# Designing a minibinder against a thioesterase domain

The target is a thioesterase domain-containing protein from Lactobacillaceae.

Target sequence: MNILENFGIKIQHLDPQKTEITMAVTDRTKQPYGLLHGGMNSVLAETAASLAANAYLPEEKVAVGVNIETHHLKAVTGGELSAQATPLHLGQRLMVYQVAIHLVGNPELTSMSTVTLTAQPAPK

Starting binder: SEDRPFSERQFRALLGAVRVFYGAYLSRDDFREIVANRRRPIGELRAILIRIFRKNGLASQIASLNEIIDFVPDKVPQ

Predicted starting complex, target first:
């Protein structure tokens, strides 16, 4: 099942220096108490960072996630989330992104992540 | 218009998005074919990607693929 189709993720901007994705908070993304599923912040963060890193790398390479640290700062019950990835480091082997998540229309963070990716040869 | 190819930056973004969202469903030969056609007009590359998606049982994902292809010019700097 494709995560883009299943969770309604939309790409708003895609560039190595800044990548933004959005996702509506729906029944599919919530736990039983009407709260955002605990892992969705990490999914959004890794998705935004992976898109940005793959746009940075040449076509013969792929970015592979090696670490993610996610802070869940505020409970989310609805609305639309924005995840914005910006680089902390872009090297030949390692890429490190910071991903800030907030509700669209509200600048307060609901989550913050650091995502580390490594460049690997694309499968031949 | 779809008569021009994607820029190198735009193609990297498109390829990256396909890898992130669909990489588990496409073969190495499929990715090799996509890369081999990177300089074709956008309309031709779209047709190639749609054929690859159908071959791999991803017909239900073609609308999403078209969304990715359609916003790459608008969302990725030249």
């Amino acid at each position: 099942m494709n995560i883009l189709e299943n969770f309604g993720i939309k790409i708003q901007h895609l560039d190595p220096q800044k990548t933004e994705i959005t996702m509506a908070v729906t029944d599919r993304t919530k736990q039983p108490y009407g709260l955002l599923h605990g892992g969705m912040n990490s999914v959004l963060a890794e998705t935004a960072a992976s898109l940005a890193a793959n746009a940075y790398l040449p076509e013969e390479k792929v970015a592979v996630g090696v670490n993610i640290e996610t802070h869940h700062l505020k409970a989310v019950t609805g609305g639309e989330l924005s995840a914005q990835a910006t680089p902390l480091h872009l090297g030949q082997r390692l890429m490190v992104y910071q991903v800030a998540i907030h509700l669209v229309g509200n600048p307060e963070l609901t989550s913050m992540s650091t995502v580390t990716l490594t460049a690997q040869p694309a499968p031949k | 218009s779809e008569d021009r190819p994607f820029s190198e930056r735009q193609f990297r973004a498109l390829l990256g998005a396909v890898r992130v969202f669909y990489g588990a469903y496409l073969s190495r030969d499929d990715f090799r074919e996509i890369v081999a056609n990177r300089r074709r007009p956008i309309g031709e590359l779209r047709a190639i990607l749609i054929r690859i998606f159908r071959k791999n049982g991803l017909a239900s994902q073609i609308a999403s693929l078209n969304e990715i292809i359609d916003f790459v010019p608008d969302k990725v700097p030249q």

All structures and binding effects here are computed rather than measured, so they may be mistaken.

## Step 1

What does F21L/R28Y do to the starting binder, the first baseline?

Computed binding goes down. Binder F21 in helix 1 lies against target I3, L4, I11, T47 and L51, while binder R28 in helix 2 hydrogen-bonds to the backbone of target K124. The variant cannot be placed reliably, so either replacement could be responsible.

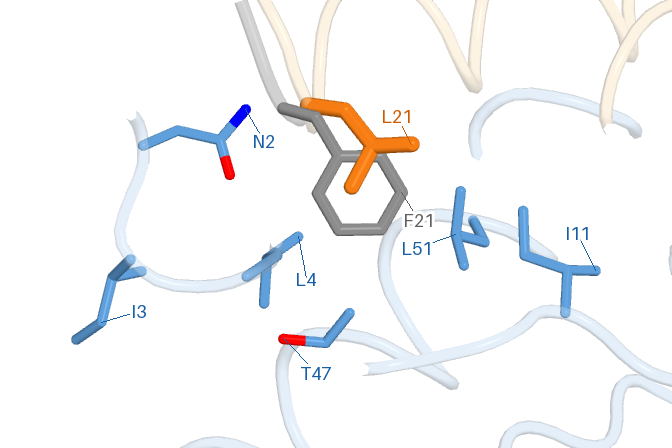
F21L, with the old side chain gray, the new one orange and target N2, I3, L4, I11, T47 and L51 blue. Each close-up shows one of several predicted models, with close polar atoms joined by dashes; only those that persist from model to model count as bonds in the text.

## Step 2

How does R19E/I68W fare?

The calculation disfavors it and finds no dependable binding arrangement. Binder R19 in helix 1 rests on target V62, and binder I68 in helix 4 grazes target L4. A glutamate might be repelled by nearby target E59, or tryptophan might be too bulky.

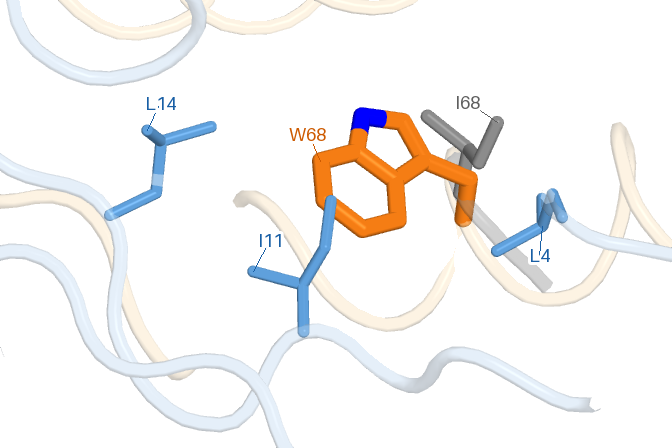
I68W laid onto the baseline's pose, with target L4, I11 and L14.

## Step 3

What follows from R12N/V76T?

Computed binding holds about level, and the baseline stays. Binder R12 leans on target P58, whereas asparagine only skims that region. In the binder's tail, threonine gives up the faint contact of V76 with target L14. Neither original contact appears decisive.

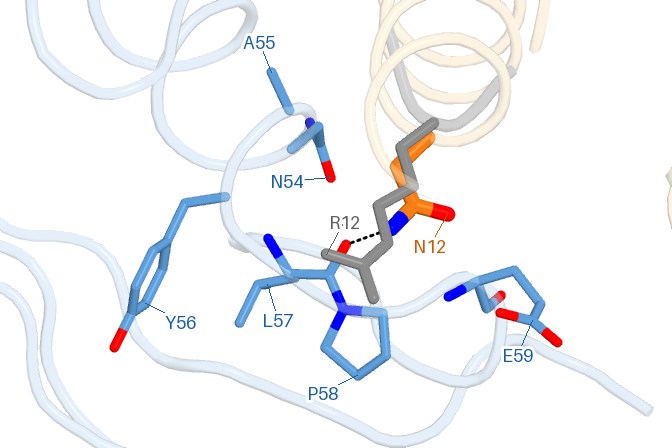
R12N beside target N54 through E59.

## Step 4

Does L15Y/K75N change anything?

It is predicted to impair binding. Binder L15 in helix 1 contacts target E59, and binder K75 in helix 4 brushes target Q12, H13 and L14. With no trustworthy model of the new complex, the contacts cannot explain the loss.

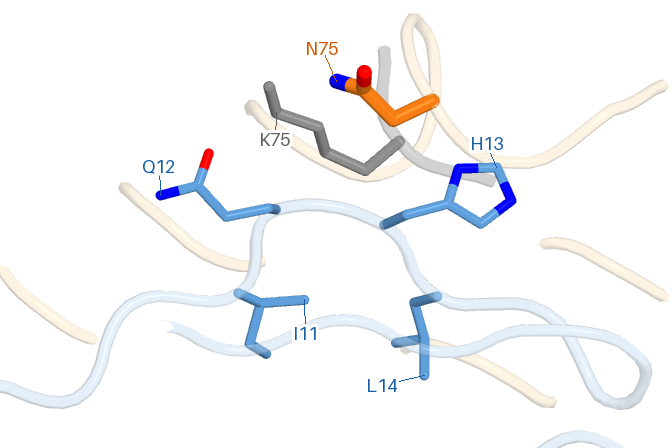
K75N near target I11 through L14.

## Step 5

What is the effect of R19M/Q61H/V76N?

The calculation shows no real preference, so none is kept. In helix 4, binder H61 adds contact with target N2 and a hydrogen bond to target E5. Binder positions 19 and 76 let go of target V62 and L14, respectively, so gains and losses may cancel.

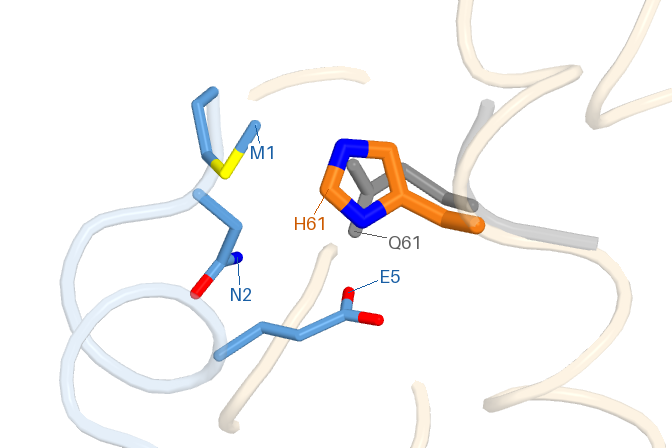
Q61H with target M1, N2 and E5.

## Step 6

How does Y22F/K75R compare with the baseline?

Computed binding is essentially unchanged, and the pair is set aside. Binder F22 meets target N2 as tyrosine does, suggesting that the hydroxyl is dispensable. Binder R75 keeps the positive charge and settles against target Q12 without evident benefit.

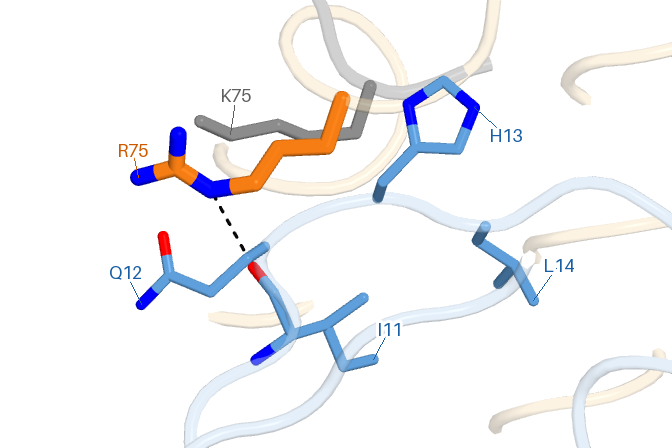
K75R alongside target I11 through L14.

## Step 7

What happens with F21M/R32D?

Computed binding goes down, and the binder's placement becomes uncertain. Methionine replaces the ring on the target's hydrophobic patch around L4 and L51. In helix 2, binder R32 donates a hydrogen bond to the backbone of target K124, which aspartate cannot do. As in step 1, position 21 changes alongside a helix 2 arginine, leaving the cause open.

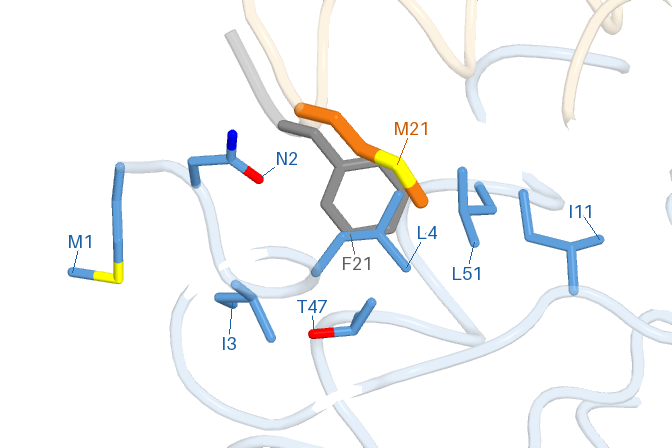
F21M among target residues including L4, I11, T47 and L51.

## Step 8

What does R12K do alone?

It leaves computed binding about the same and is not adopted here. Lysine preserves the charge and the contact with target P58, reaches target E59 and hydrogen-bonds to the backbone of target L57. Binder L15 loses touch with target E59, perhaps offsetting those gains.

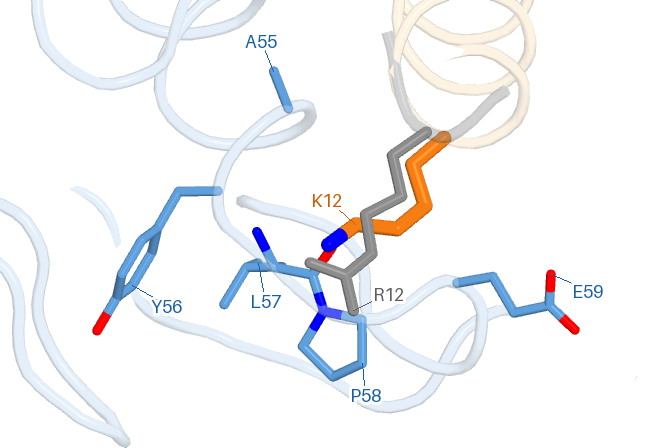
R12K next to target A55 through E59.

## Step 9

How does the binder respond to R12A/R28L/R32Y?

The combination is disfavored by the calculation, and no reliable complex emerges. It removes the arginines that meet target P58, P123 and K124. Since binder position 12 tolerates asparagine, suspicion falls more on binder R28 and R32, which both hydrogen-bond to the end of the target chain.

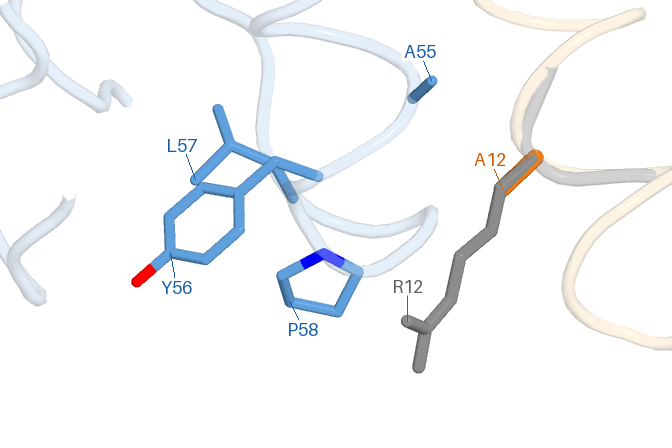
R12A laid onto the baseline's pose, with target A55 through P58.

## Step 10

What comes of F21T/Y22T?

Computed binding hardly moves, so the baseline stands. Binder T21 touches target N2 and L4 but leaves the rest of the hydrophobic patch, and binder T22 has no lasting contact. New interactions, including those of binder R19 and V35 with target E59, may compensate. The F21 ring thus appears replaceable, which points toward the lost arginines in steps 1 and 7.

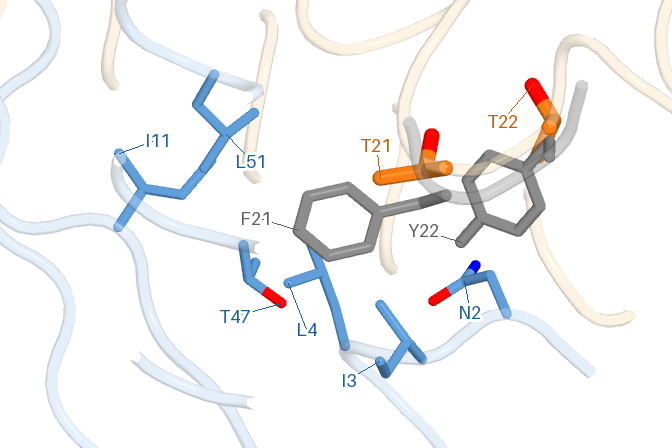
F21T/Y22T with target N2, I3, L4, I11, T47 and L51.

## Step 11

Does F71E matter?

It is predicted to make little difference and is not retained. Binder F71 in helix 4 covers target I11, while glutamate, a poor partner for a hydrocarbon side chain, makes no stable contact. Binder K75 takes up contact with target I11, possibly filling in.

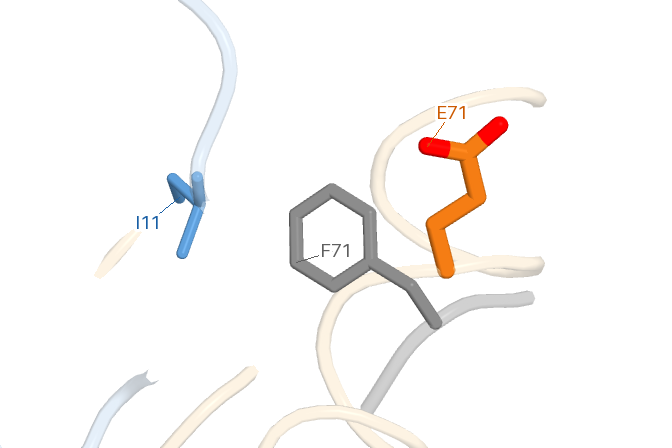
F71E beside target I11.

## Step 12

Where does E8P/L49I lead?

Computed binding goes up, making this the new baseline. Binder E8 in helix 1 sits near the similarly negative target E59, so proline plausibly relieves repulsion without needing a contact of its own. Binder position 49 in helix 3 stays off the target, though an effect of isoleucine on the fold cannot be excluded.

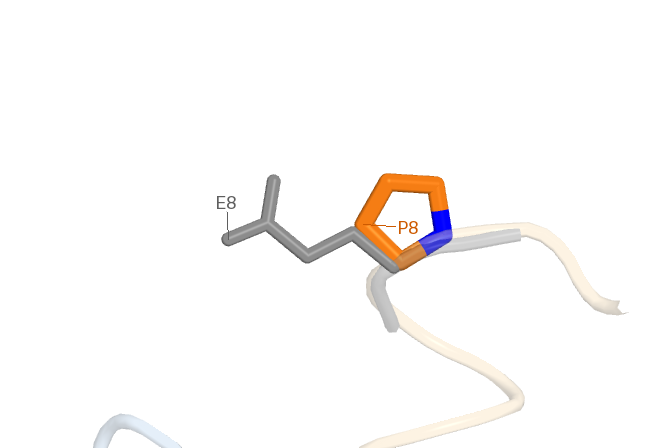
E8P, with no target residue close enough to draw.

## Step 13

What does F11W/R12K/V35M do to this baseline?

The calculation favors it, and all three replacements carry forward. Binder F11 scarcely reaches target E59, whereas tryptophan, with its ring NH, hydrogen-bonds to it. Binder K12 trades contact with target P58 for hydrogen bonds to the backbone of target A55, Y56 and L57. Binder M35 touches target E59 as valine does. R12K alone is neutral in step 8, suggesting that the gain needs at least one of its companions.

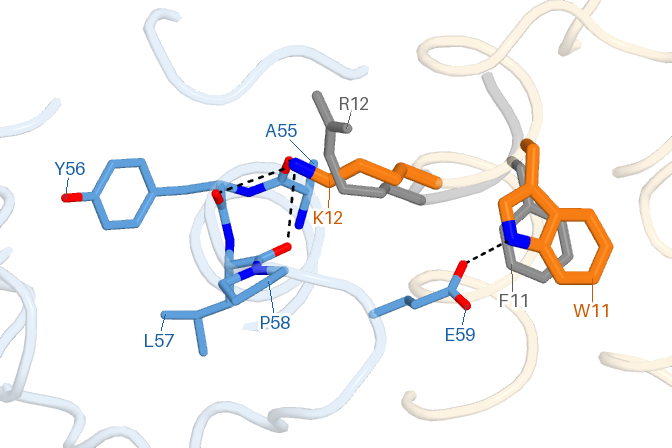
F11W/R12K facing target A55 through E59.

## Step 14

How does M35Y/Q61K turn out?

It is predicted to impair binding and is dropped. Binder Y35 still meets target E59, and binder K61 still meets target E5, without forming a salt bridge. Elsewhere, binder L15 loses target E59 and binder F71 loses target H13, but binder R9 and K75 gain interactions. These mixed changes give no clear explanation.

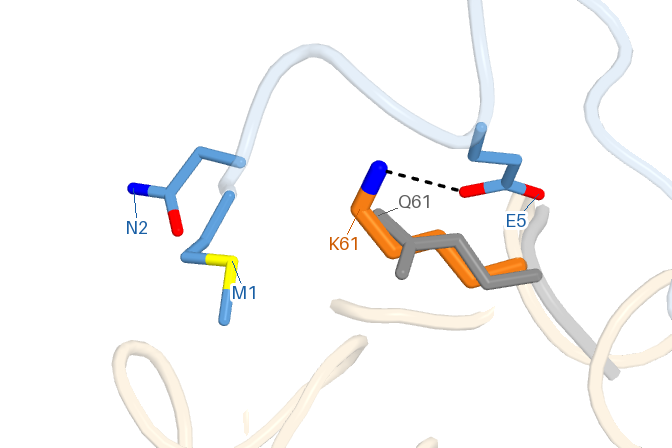
Q61K near target M1, N2 and E5.

## Step 15

What results from A13V/I68S?

Computed binding goes down sharply, so the baseline stays. Binder position 13 in helix 1 remains against target L14, while binder S68 loses isoleucine's light contact with target L4 and I11. So small a change hardly explains the drop. Branched valine may crowd a tight spot, or polar serine may weaken the hydrophobic support of helix 4.

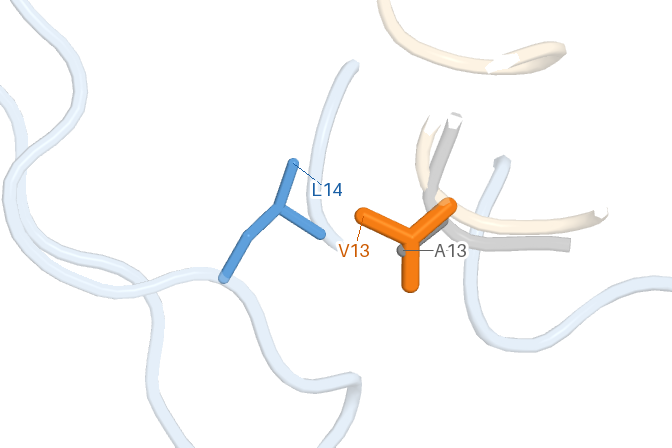
A13V against target L14.

## Step 16

What does the calculation make of L15F/R19I?

It favors the pair, which joins the baseline. Binder position 15 shifts from target E59 to V62. Binder I19 stays on target V62 but lacks arginine's hydrogen bond to the backbone of target E59. Nearby, binder W11 now rests on E59 without its hydrogen bond, and binder K12 rearranges its backbone partners. Hydrophobic cover for target V62 plausibly outweighs the lost polar contacts.

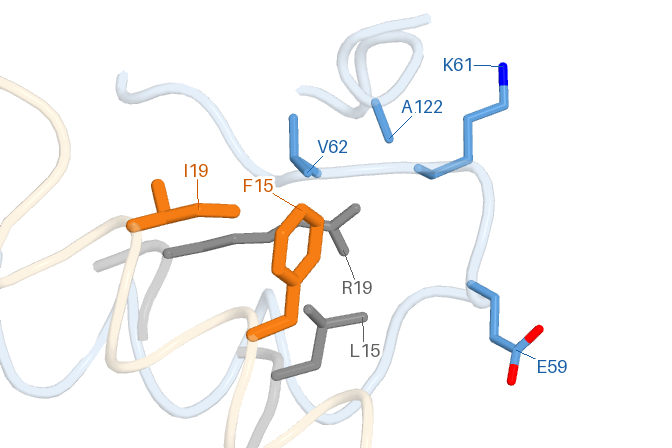
L15F/R19I with target E59, K61, V62 and A122.

## Step 17

How does F31L perform?

This replacement is predicted to improve binding and is kept. Both side chains reach from helix 2 to target P123. Elsewhere, binder R9 gains a salt bridge with target D15, and binder M35 leaves target E59. The smaller leucine may let the helices settle more comfortably.

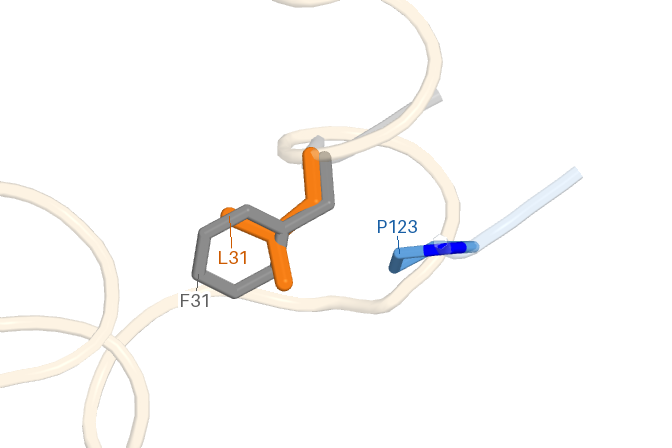
F31L against target P123.

## Step 18

What changes with A24G/P73R?

Computed binding goes up, and both replacements are retained. Neither binder position 24 in helix 1 nor 73 in helix 4 touches the target consistently, before or after, so contacts do not explain the gain. Removing proline might steady helix 4, or arginine might add long-range attraction to acidic target residues.

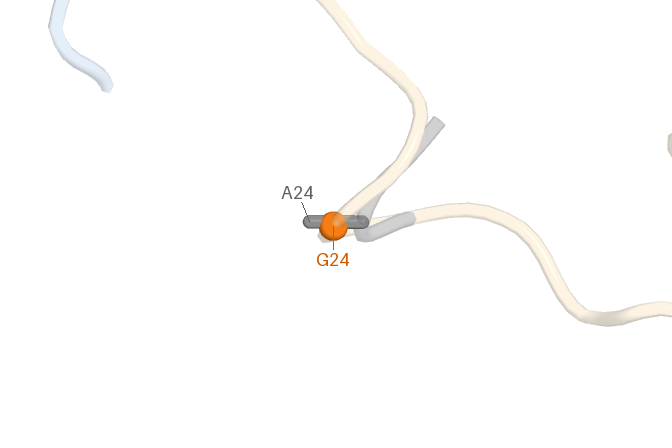
A24G, with no target residue near enough to show.

## What this target wants

The best design carries E8P/F11W/R12K/L15F/R19I/A24G/F31L/V35M/L49I/P73R, and its computed binding is far above that of the start.

Final binder: SEDRPFSPRQWKALFGAVIVFYGGYLSRDDLREIMANRRRPIGELRAIIIRIFRKNGLASQIASLNEIIDFVRDKVPQ

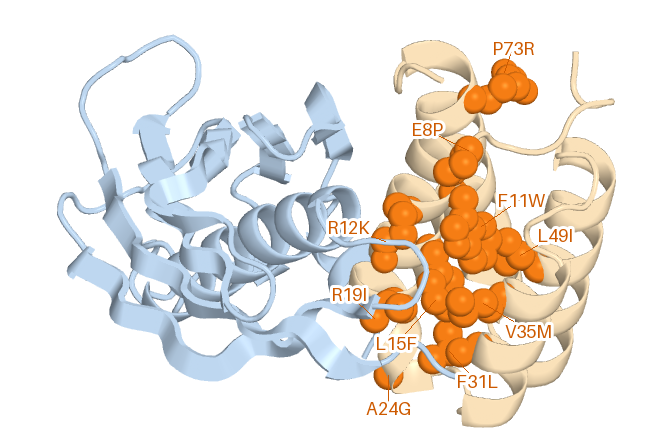
The final complex, with the target pale blue, the binder pale orange and side chains that differ from the start as orange spheres.

The predictions favor hydrophobic side chains over target V62, A122 and P123, supplied by binder F15, I19, L31 and M35. Among these, only F31L shows its benefit in isolation. Around target E59 they favor positive charge and close packing: binder R38 and R39 form salt bridges, W11 lies alongside, and K12 hydrogen-bonds to the neighboring target backbone.

Binder V20, F21 and F71 cover the target surface around L4, I11 and L51, although the rings at 21 and 71 appear replaceable. Polar contacts complete the modelled interface, pairing binder R9 with target D15, binder E67 with target K10, and binder Y25, S60 and Q61 with the target's N-terminal residues.

With less certainty, because the replacements come in groups, the predictions favor keeping a small residue at binder position 13, isoleucine at 68, and the arginines at 28 and 32, of which R32 still holds target K124. They argue against acidic side chains near target E59 and, most strongly, against A13V/I68S.